# Mutating a minibinder against Epididymal secretory E1

The surface that the binder covers on Epididymal secretory E1, from Brachionus plicatilis, consists of strands and nearby loops, where hydrophobic side chains mingle with polar and charged ones. The binder is a 64-residue miniprotein.

Target sequence, possibly a single domain: MLTFIIFSAIIGISKAQLDFKDCGSKNGAVKSIEVEGCTETPCKLIRGKNANVKIKFIPTISTITLRPRFTATVSGFSLNFSLDENDGCLLGASCPADRNVENQIEFSVPILNSFPIVKGQIKMRIVGDRNINIVCIEMPMQTSN

Starting binder: NPKHKMRNGAQVLRNGEEFDDDDDDEEWVELDEEELAEFIRIFVERAESGEDFTVADILEAMAQ

In silico complex, binder last:
């Protein structure tokens, strides 16, 4: 009896899926988000390193374009920003994107050594043709040493 | 050298407000690494103060 309990606890150790809030994936379904080196939220984004992100999703409409969009929120104030390369078709997506076919976007965000240490929320959207929202992911984040 | 882009003229919004995301044609401001770090420092400082501000306010502060 005690042996089963111990064995079950050991076998129960698994890599946690990242929790995220779906903030309005009206034309898609989020399958997963991976952030390198992060197994639970809030993800610690280490200054001096890149934050490598992969999003898997299934569009429910066909679209020729896919573009990631980002909003950072700190203390209730939000800022929109973009990657240097913001064409999802150059970030690992299959374009044109077929309806109901799994797709993906991968990108790397350098977290500079000179950034402040800060906690906040990050909203990541993927928009398609005519800026139609495909997915919306929101999760807590913080910069760290 | 890679650049980081901010939407020029974008409003900094309070929590619970939504950006109008139809504005793909808005001008973007490109910042190098030093400018980005200073921008983010001021953004955090202003956000924690609780007074309203815009991207333009931050850019003006950086120019002084």
């Amino acid at each position: 009896m005690l042996t089963f309990i111990i064995f079950s606890a050991i076998i129960g150790i698994s890599k946690a899926q990242l929790d995220f809030k779906d903030c309005g994936s009206k034309n898609g379904a989020v399958k997963s988000i991976e952030v390198e080196g992060c197994t639970e939220t809030p993800c610690k984004l280490i200054r001096g390193k890149n934050a490598n992100v992969k999003i898997k999703f299934i569009p429910t409409i066909s679209t020729i374009t896919l573009r990631p969009r980002f909003t950072a929120t700190v203390s209730g104030f939000s800022l929109n920003f973009s990657l240097d390369e913001n064409d999802g078709c150059l970030l690992g997506a299959s374009c044109p994107a077929d309806r109901n076919v799994e797709n993906q976007i991968e990108f790397s965000v350098p977290i500079l050594n000179s950034f402040p240490i800060v906690k906040g929320q990050i909203k990541m959207r993927i928009v398609g043709d005519r800026n139609i929202n495909i997915v919306c992911i929101e999760m807590p984040m913080q910069t760290s040493n | 050298n890679p650049k980081h882009k901010m939407r020029n003229g974008a409003q900094v919004l309070r929590n619970g407000e939504e950006f109008d995301d139809d504005d793909d044609d808005e001008e973007w401001v490109e910042l190098d690494e030093e400018e980005l770090a200073e921008f983010i420092r001021i953004f955090v400082e202003r956000a924690e103060s609780g007074e309203d501000f815009t991207v333009a306010d931050i850019l003006e502060a950086m120019a002084q």

At the outset, the binder forms backbone hydrogen bonds with the target's G76, S78 and S82. Its first helix lies against the target's V74, F77, L79 and the loop around F115, and an acidic binder loop reaches the target's R69.

All structures and effects on binding here are computed, and none is measured. Each mutant is made from the running best and compared with it.

## A47->D/E48->S

This mutant ranks far worse. The binder's helical A47 rests against the target's V74 and F77, while its neighbour E48 only grazes the target's S75. The mutant cannot be placed with confidence, so its contacts are unknown. A charge against hydrophobic side chains is a plausible cause, although the serine may contribute.

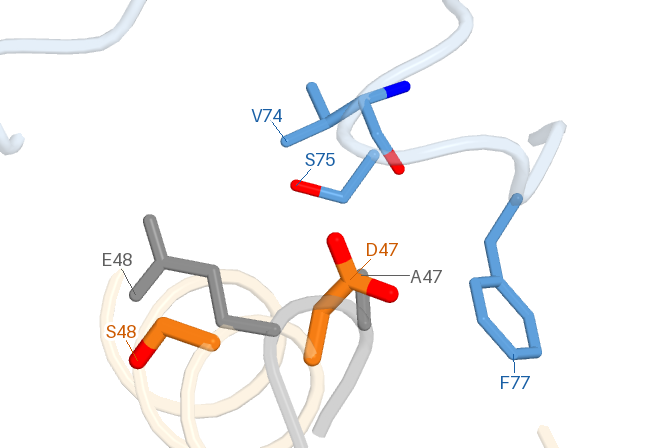
A47->D/E48->S laid onto the earlier pose, with old side chains in gray, new ones in orange and the target's V74, S75 and F77 in blue. Here and below, any dashes link polar atoms that lie close in one sampled model; the discussion ignores those that don't recur across predictions.

## W28->F/F39->H

The pair is predicted to be strongly deleterious. In the running best, the loop residue W28 contacts the target's F81 and S82, and the helical F39 contacts its L79. No reliable pose emerges after mutation. A smaller ring at 28 or a more polar one at 39 could each weaken the packing.

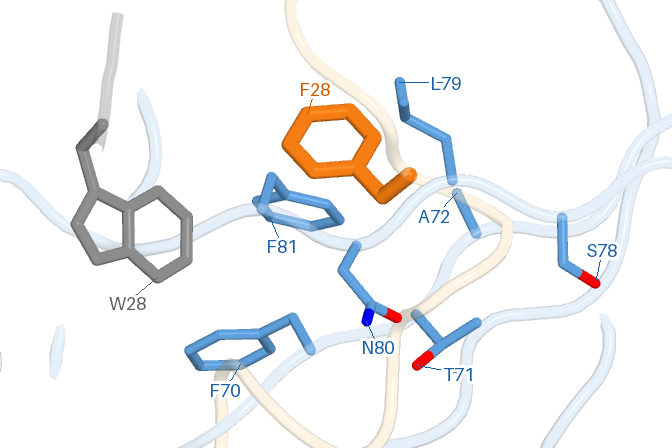
W28->F laid onto the earlier pose, beside target residues F70 to A72 and S78 to F81.

## G9->A

The modelled interface deteriorates sharply. The binder's G9 lies in a loop with no lasting target contact, yet one added methyl group leaves the pose uncertain. Contacts do not explain this. Perhaps the loop needs a backbone conformation that glycine adopts more easily than alanine.

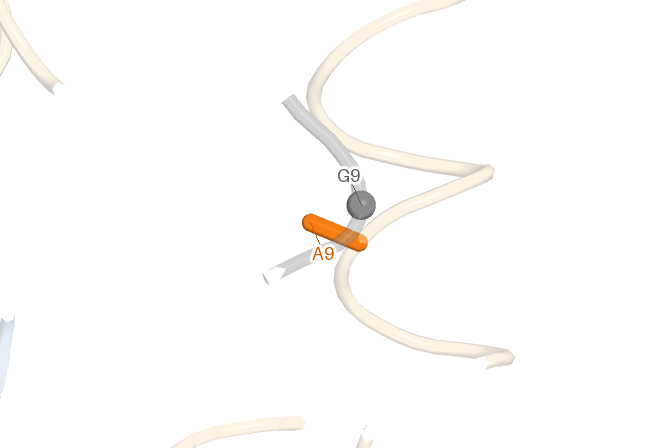
G9->A, with no target residue near enough to be drawn.

## D21->E/D24->E

These mutations are predicted to be neutral. Both lengthen a side chain in the binder's acidic loop while keeping its charge. D21 merely brushes the target's R125 and N131, whereas E21 forms a salt bridge with R125. Meanwhile, position 24 loses its salt bridge to the target's R69. Gain and loss may cancel.

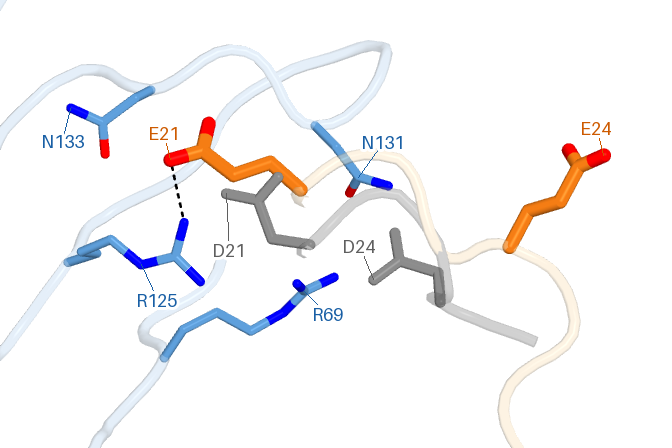
D21->E/D24->E near the target's R69, R125, N131 and N133.

## F39->Y/A47->V

A poorer predicted binder results. On the binder's helix, tyrosine adds a hydroxyl to the ring that meets the target's L79, and valine adds branched bulk where alanine meets its V74 and F77. The new pose is too uncertain to read. Position 47 may be short of room, or position 39 may disfavor polar groups; either fits the earlier mutants.

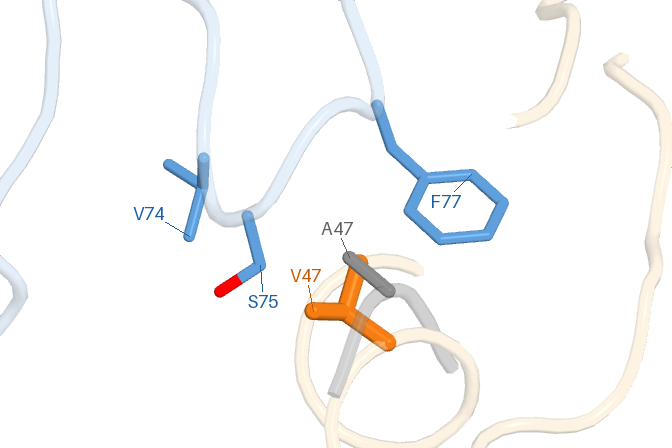
A47->V beside the target's V74, S75 and F77.

## F19->L/G50->M

The ranking is about the same. In the binder's loops, L19 keeps the contact that F19 makes with the target's N80 but loses S78, and M50 only skims the target's S75 and F77, adding little over glycine. The binder's I40 also reaches the target's F115. These modest exchanges seem to balance.

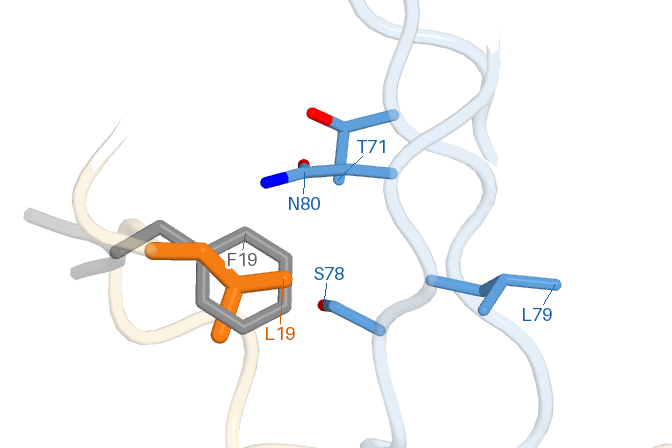
F19->L beside the target's T71, S78, L79 and N80.

## K5->L/A47->L

This mutant is expected to be a much weaker binder. K5, on the binder's first strand, hydrogen-bonds to the target's S82 through its backbone, which leucine could in principle also do. L47 must fit where alanine meets the target's V74 and F77. With no dependable pose, crowding is only an inference, but it suits all the larger residues tried at 47, each alongside another mutation.

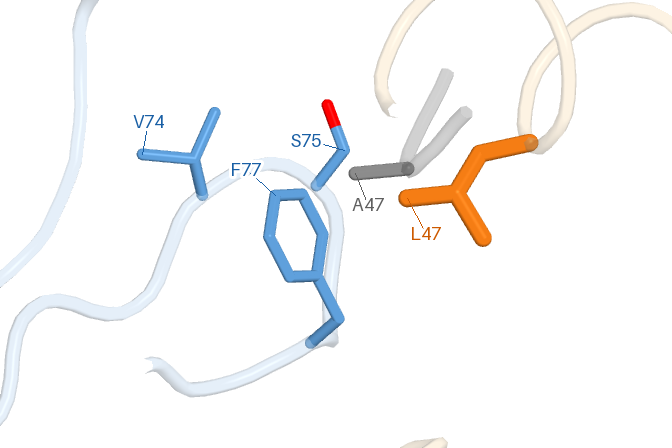
A47->L beside the target's V74, S75 and F77.

## A37->G

The modelled interface improves, and this mutant becomes the running best. The helical A37 sits against the target's S114, whereas G37 only lightly touches L112, S114 and F115 there. The pose shifts, bringing the binder's L36 onto the target's L112 and its I40 onto F115. Glycine usually destabilizes a helix, but removing the methyl may let this one settle better against the target's loop.

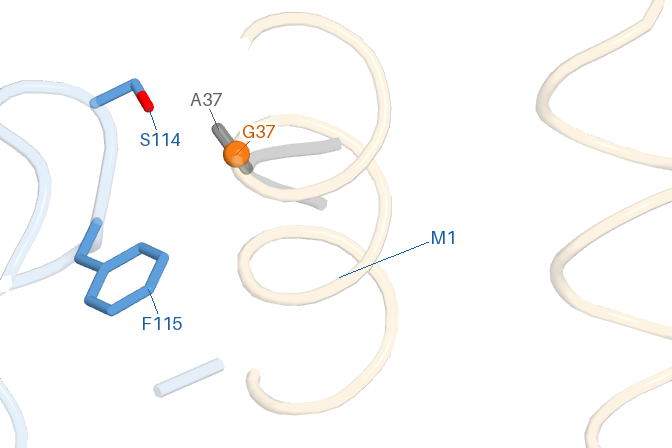
A37->G near the target's M1, S114 and F115.

## K5->N/L13->S

The predicted effect is neutral. In the current pose, the binder's K5 lies against the target's L2, and N5 trades this for a glancing contact with the target's D84. The loop residue S13 preserves the backbone hydrogen bond that L13 makes with the target's S78. Such a bond needs no particular side chain, which may explain the tolerance.

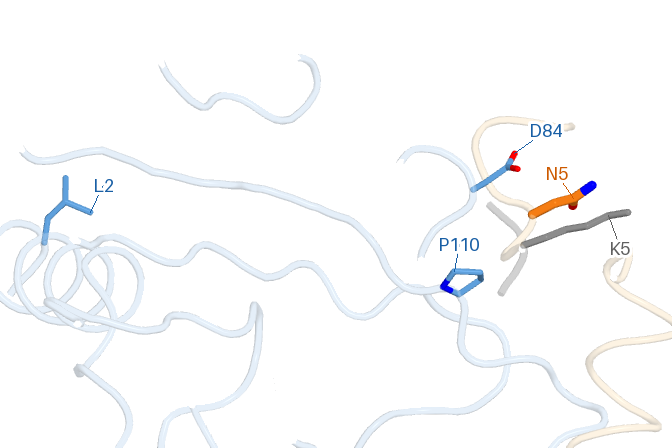
K5->N near the target's L2, D84 and P110.

## N8->I/L13->V

This pair ranks better and is carried forward. On the binder's first strand, N8 hardly reaches the target's M1, but I8 packs against its L79, a good hydrophobic match. V13 retains the backbone bond to the target's S78. As the pose shifts, the binder's R7 and G9 gain hydrogen bonds to the target's backbone at D84 and N80, and F19 reaches T71, while the binder's H4 leaves P110. Both new residues favor extended backbones and may help the chains align, so neither earns sole credit.

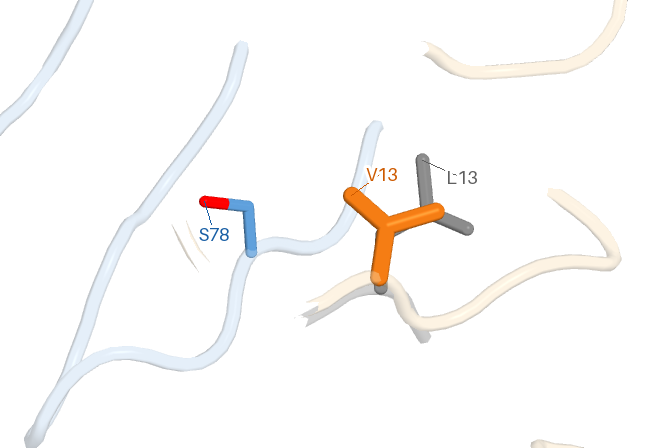
L13->V beside the target's S78.

## R7->A/F53->V

The combination is predicted to be deleterious. The binder's strand residue R7 forms a salt bridge with the target's D84 and hydrogen-bonds to the backbone of L83 and D84. Alanine keeps only the backbone pairing with the target's S82. The loop residue V53 still touches the target's F77, but offers less surface than phenylalanine. Either loss could matter, and a new contact between the binder's W28 and the target's N80 does not appear to compensate.

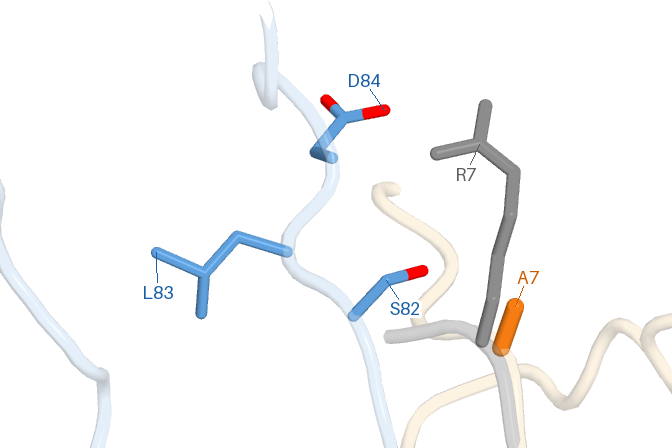
R7->A beside the target's S82, L83 and D84.

## D24->E

The modelled interface is about as good as before. The binder's D24 now pairs with the target's R67, and glutamate switches to R69, while the binder's W28 gains contact with the target's N80. With several arginines nearby, either acid can apparently find a partner.

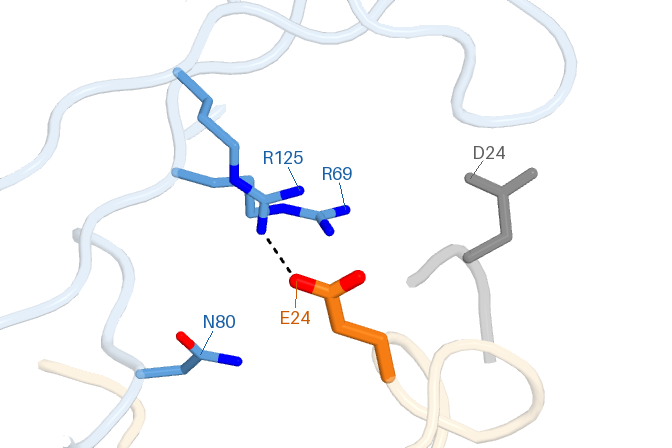
D24->E near the target's R69, N80 and R125, with the old binder laid onto the new pose.

## E33->D/I40->F

This mutant is expected to be a stronger binder and takes over as the running best. Both positions lie on the binder's first helix. D33 contacts the target's L112 just as E33 does. F40 keeps isoleucine's contacts with the target's F115 and P116 and extends to L79, so the ring plausibly fills this hydrophobic space better, although it is not tested alone.

Elsewhere, the binder's H4 settles on the target's P110 and L112, and D25 forms a salt bridge with R69. The binder's E26 loses a hydrogen bond to the target's N80, and L36 leaves F115.

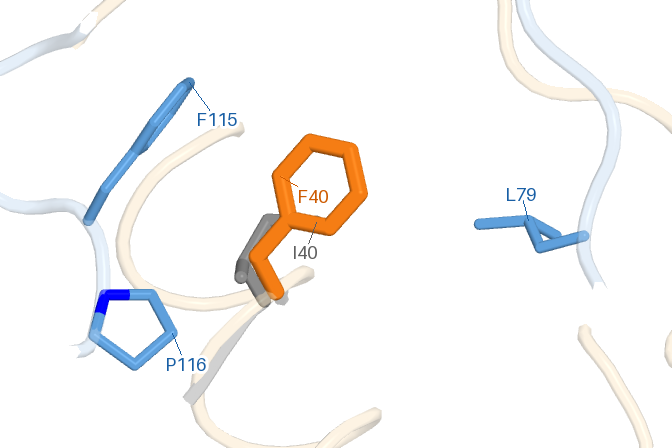
I40->F among the target's L79, F115 and P116.

## M6->E/D23->K

The modelled interface deteriorates. The binder's strand residue M6 nestles among the target's F81, P110 and F115, whereas E6 gives up that packing and lies near the like-charged D84. In the acidic loop, D23 interacts with the target's R69, R125 and N131, but K23 finds no stable partner, probably because this patch is positive. The binder's D21 takes over the salt bridge to R125, yet its H4 loses its packing and K5 its backbone bond to the target's D84. Both mutations look chemically mismatched.

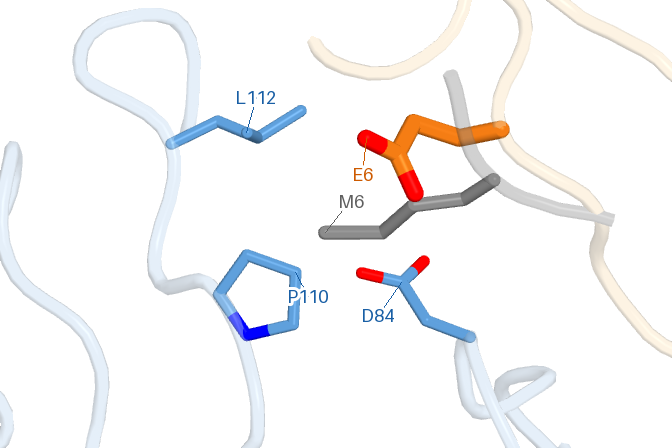
M6->E near the target's D84, P110 and L112, with the old binder laid onto the new pose.

## D23->W/F53->I

This mutant ranks worse. W23 leans on the target's R69 but lacks aspartate's hydrogen bond to it and salt bridge to R125. I53, like F53, touches the target's F77. The binder's D25 also loses its salt bridge and H4 its packing, while K5 and R7 gain contacts with the target's D84. Each mutated position has now featured in another poorer mutant, which suggests, without isolating either, a preference for an acid at 23 and a ring at 53.

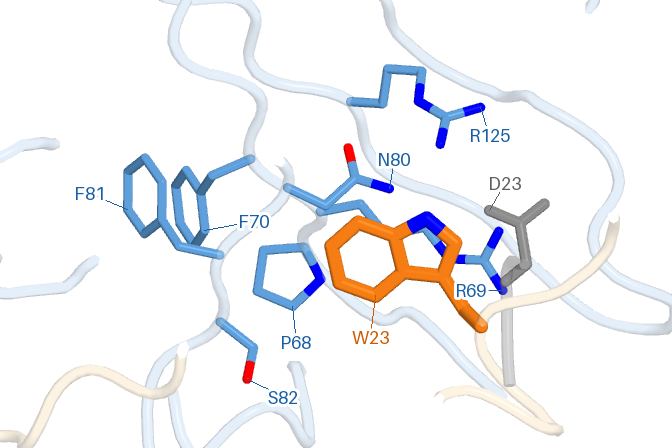
D23->W among the target's P68 to F70, N80 to S82 and R125.

## R41->A/F43->W

A far poorer predicted binder results. On the binder's helix, R41 only grazes the target's S114 and P116, so alanine removes little direct contact. F43 fits among the target's V74, F77 and L79. W43 keeps the latter two and adds S78, but exchanges packing on V74 for a hydrogen bond to its backbone. The binder's D23 and D25 lose their salt bridges, so the bulkier ring may disturb the wider fit, although a role for A41 cannot be excluded.

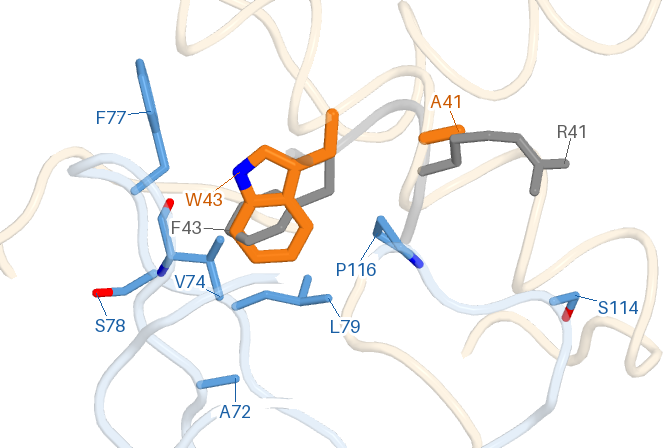
R41->A/F43->W near the target's A72, V74, F77 to L79, S114 and P116.

## What the target wants from a binder

The best design carries N8->I/L13->V/E33->D/A37->G/I40->F. It ranks far better than the start, and its interface is predicted with confidence.

Final binder: NPKHKMRIGAQVVRNGEEFDDDDDDEEWVELDDEELGEFFRIFVERAESGEDFTVADILEAMAQ

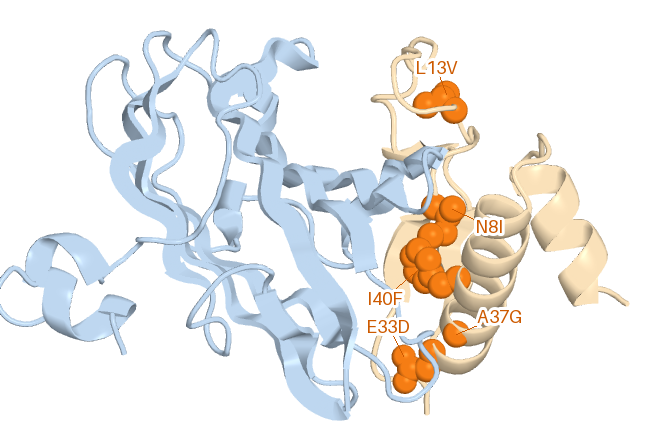
The final complex, with the target in pale blue, the binder in pale orange and the side chains that differ from the start as orange spheres.

The predictions favor a binder whose K5, R7, G9, V13 and N15 pair with the target's backbone between G76 and D84. Side chains at binder positions 5 and 13 seem adaptable, while glycine is preferred at 9 and arginine appears useful at 7.

They also favor hydrophobic cover, with the binder's M6 against the target's F81, P110 and F115, its W28 against F81, and I8 against L79. Phenylalanines at binder positions 39, 40, 43 and 53 cover the patch around the target's F77 and L79, with small residues at 37 and 47 apparently leaving the helix room to fit. Acids at binder positions 23 and 25 complement the target's R125 and R69.

Since most mutations come in pairs, the cautions are largely inferences. The predictions argue against enlarging binder positions 9, 43 or 47, shrinking the rings at 28 or 53, putting polar groups at 6 or 39, and removing the negative charge at 23.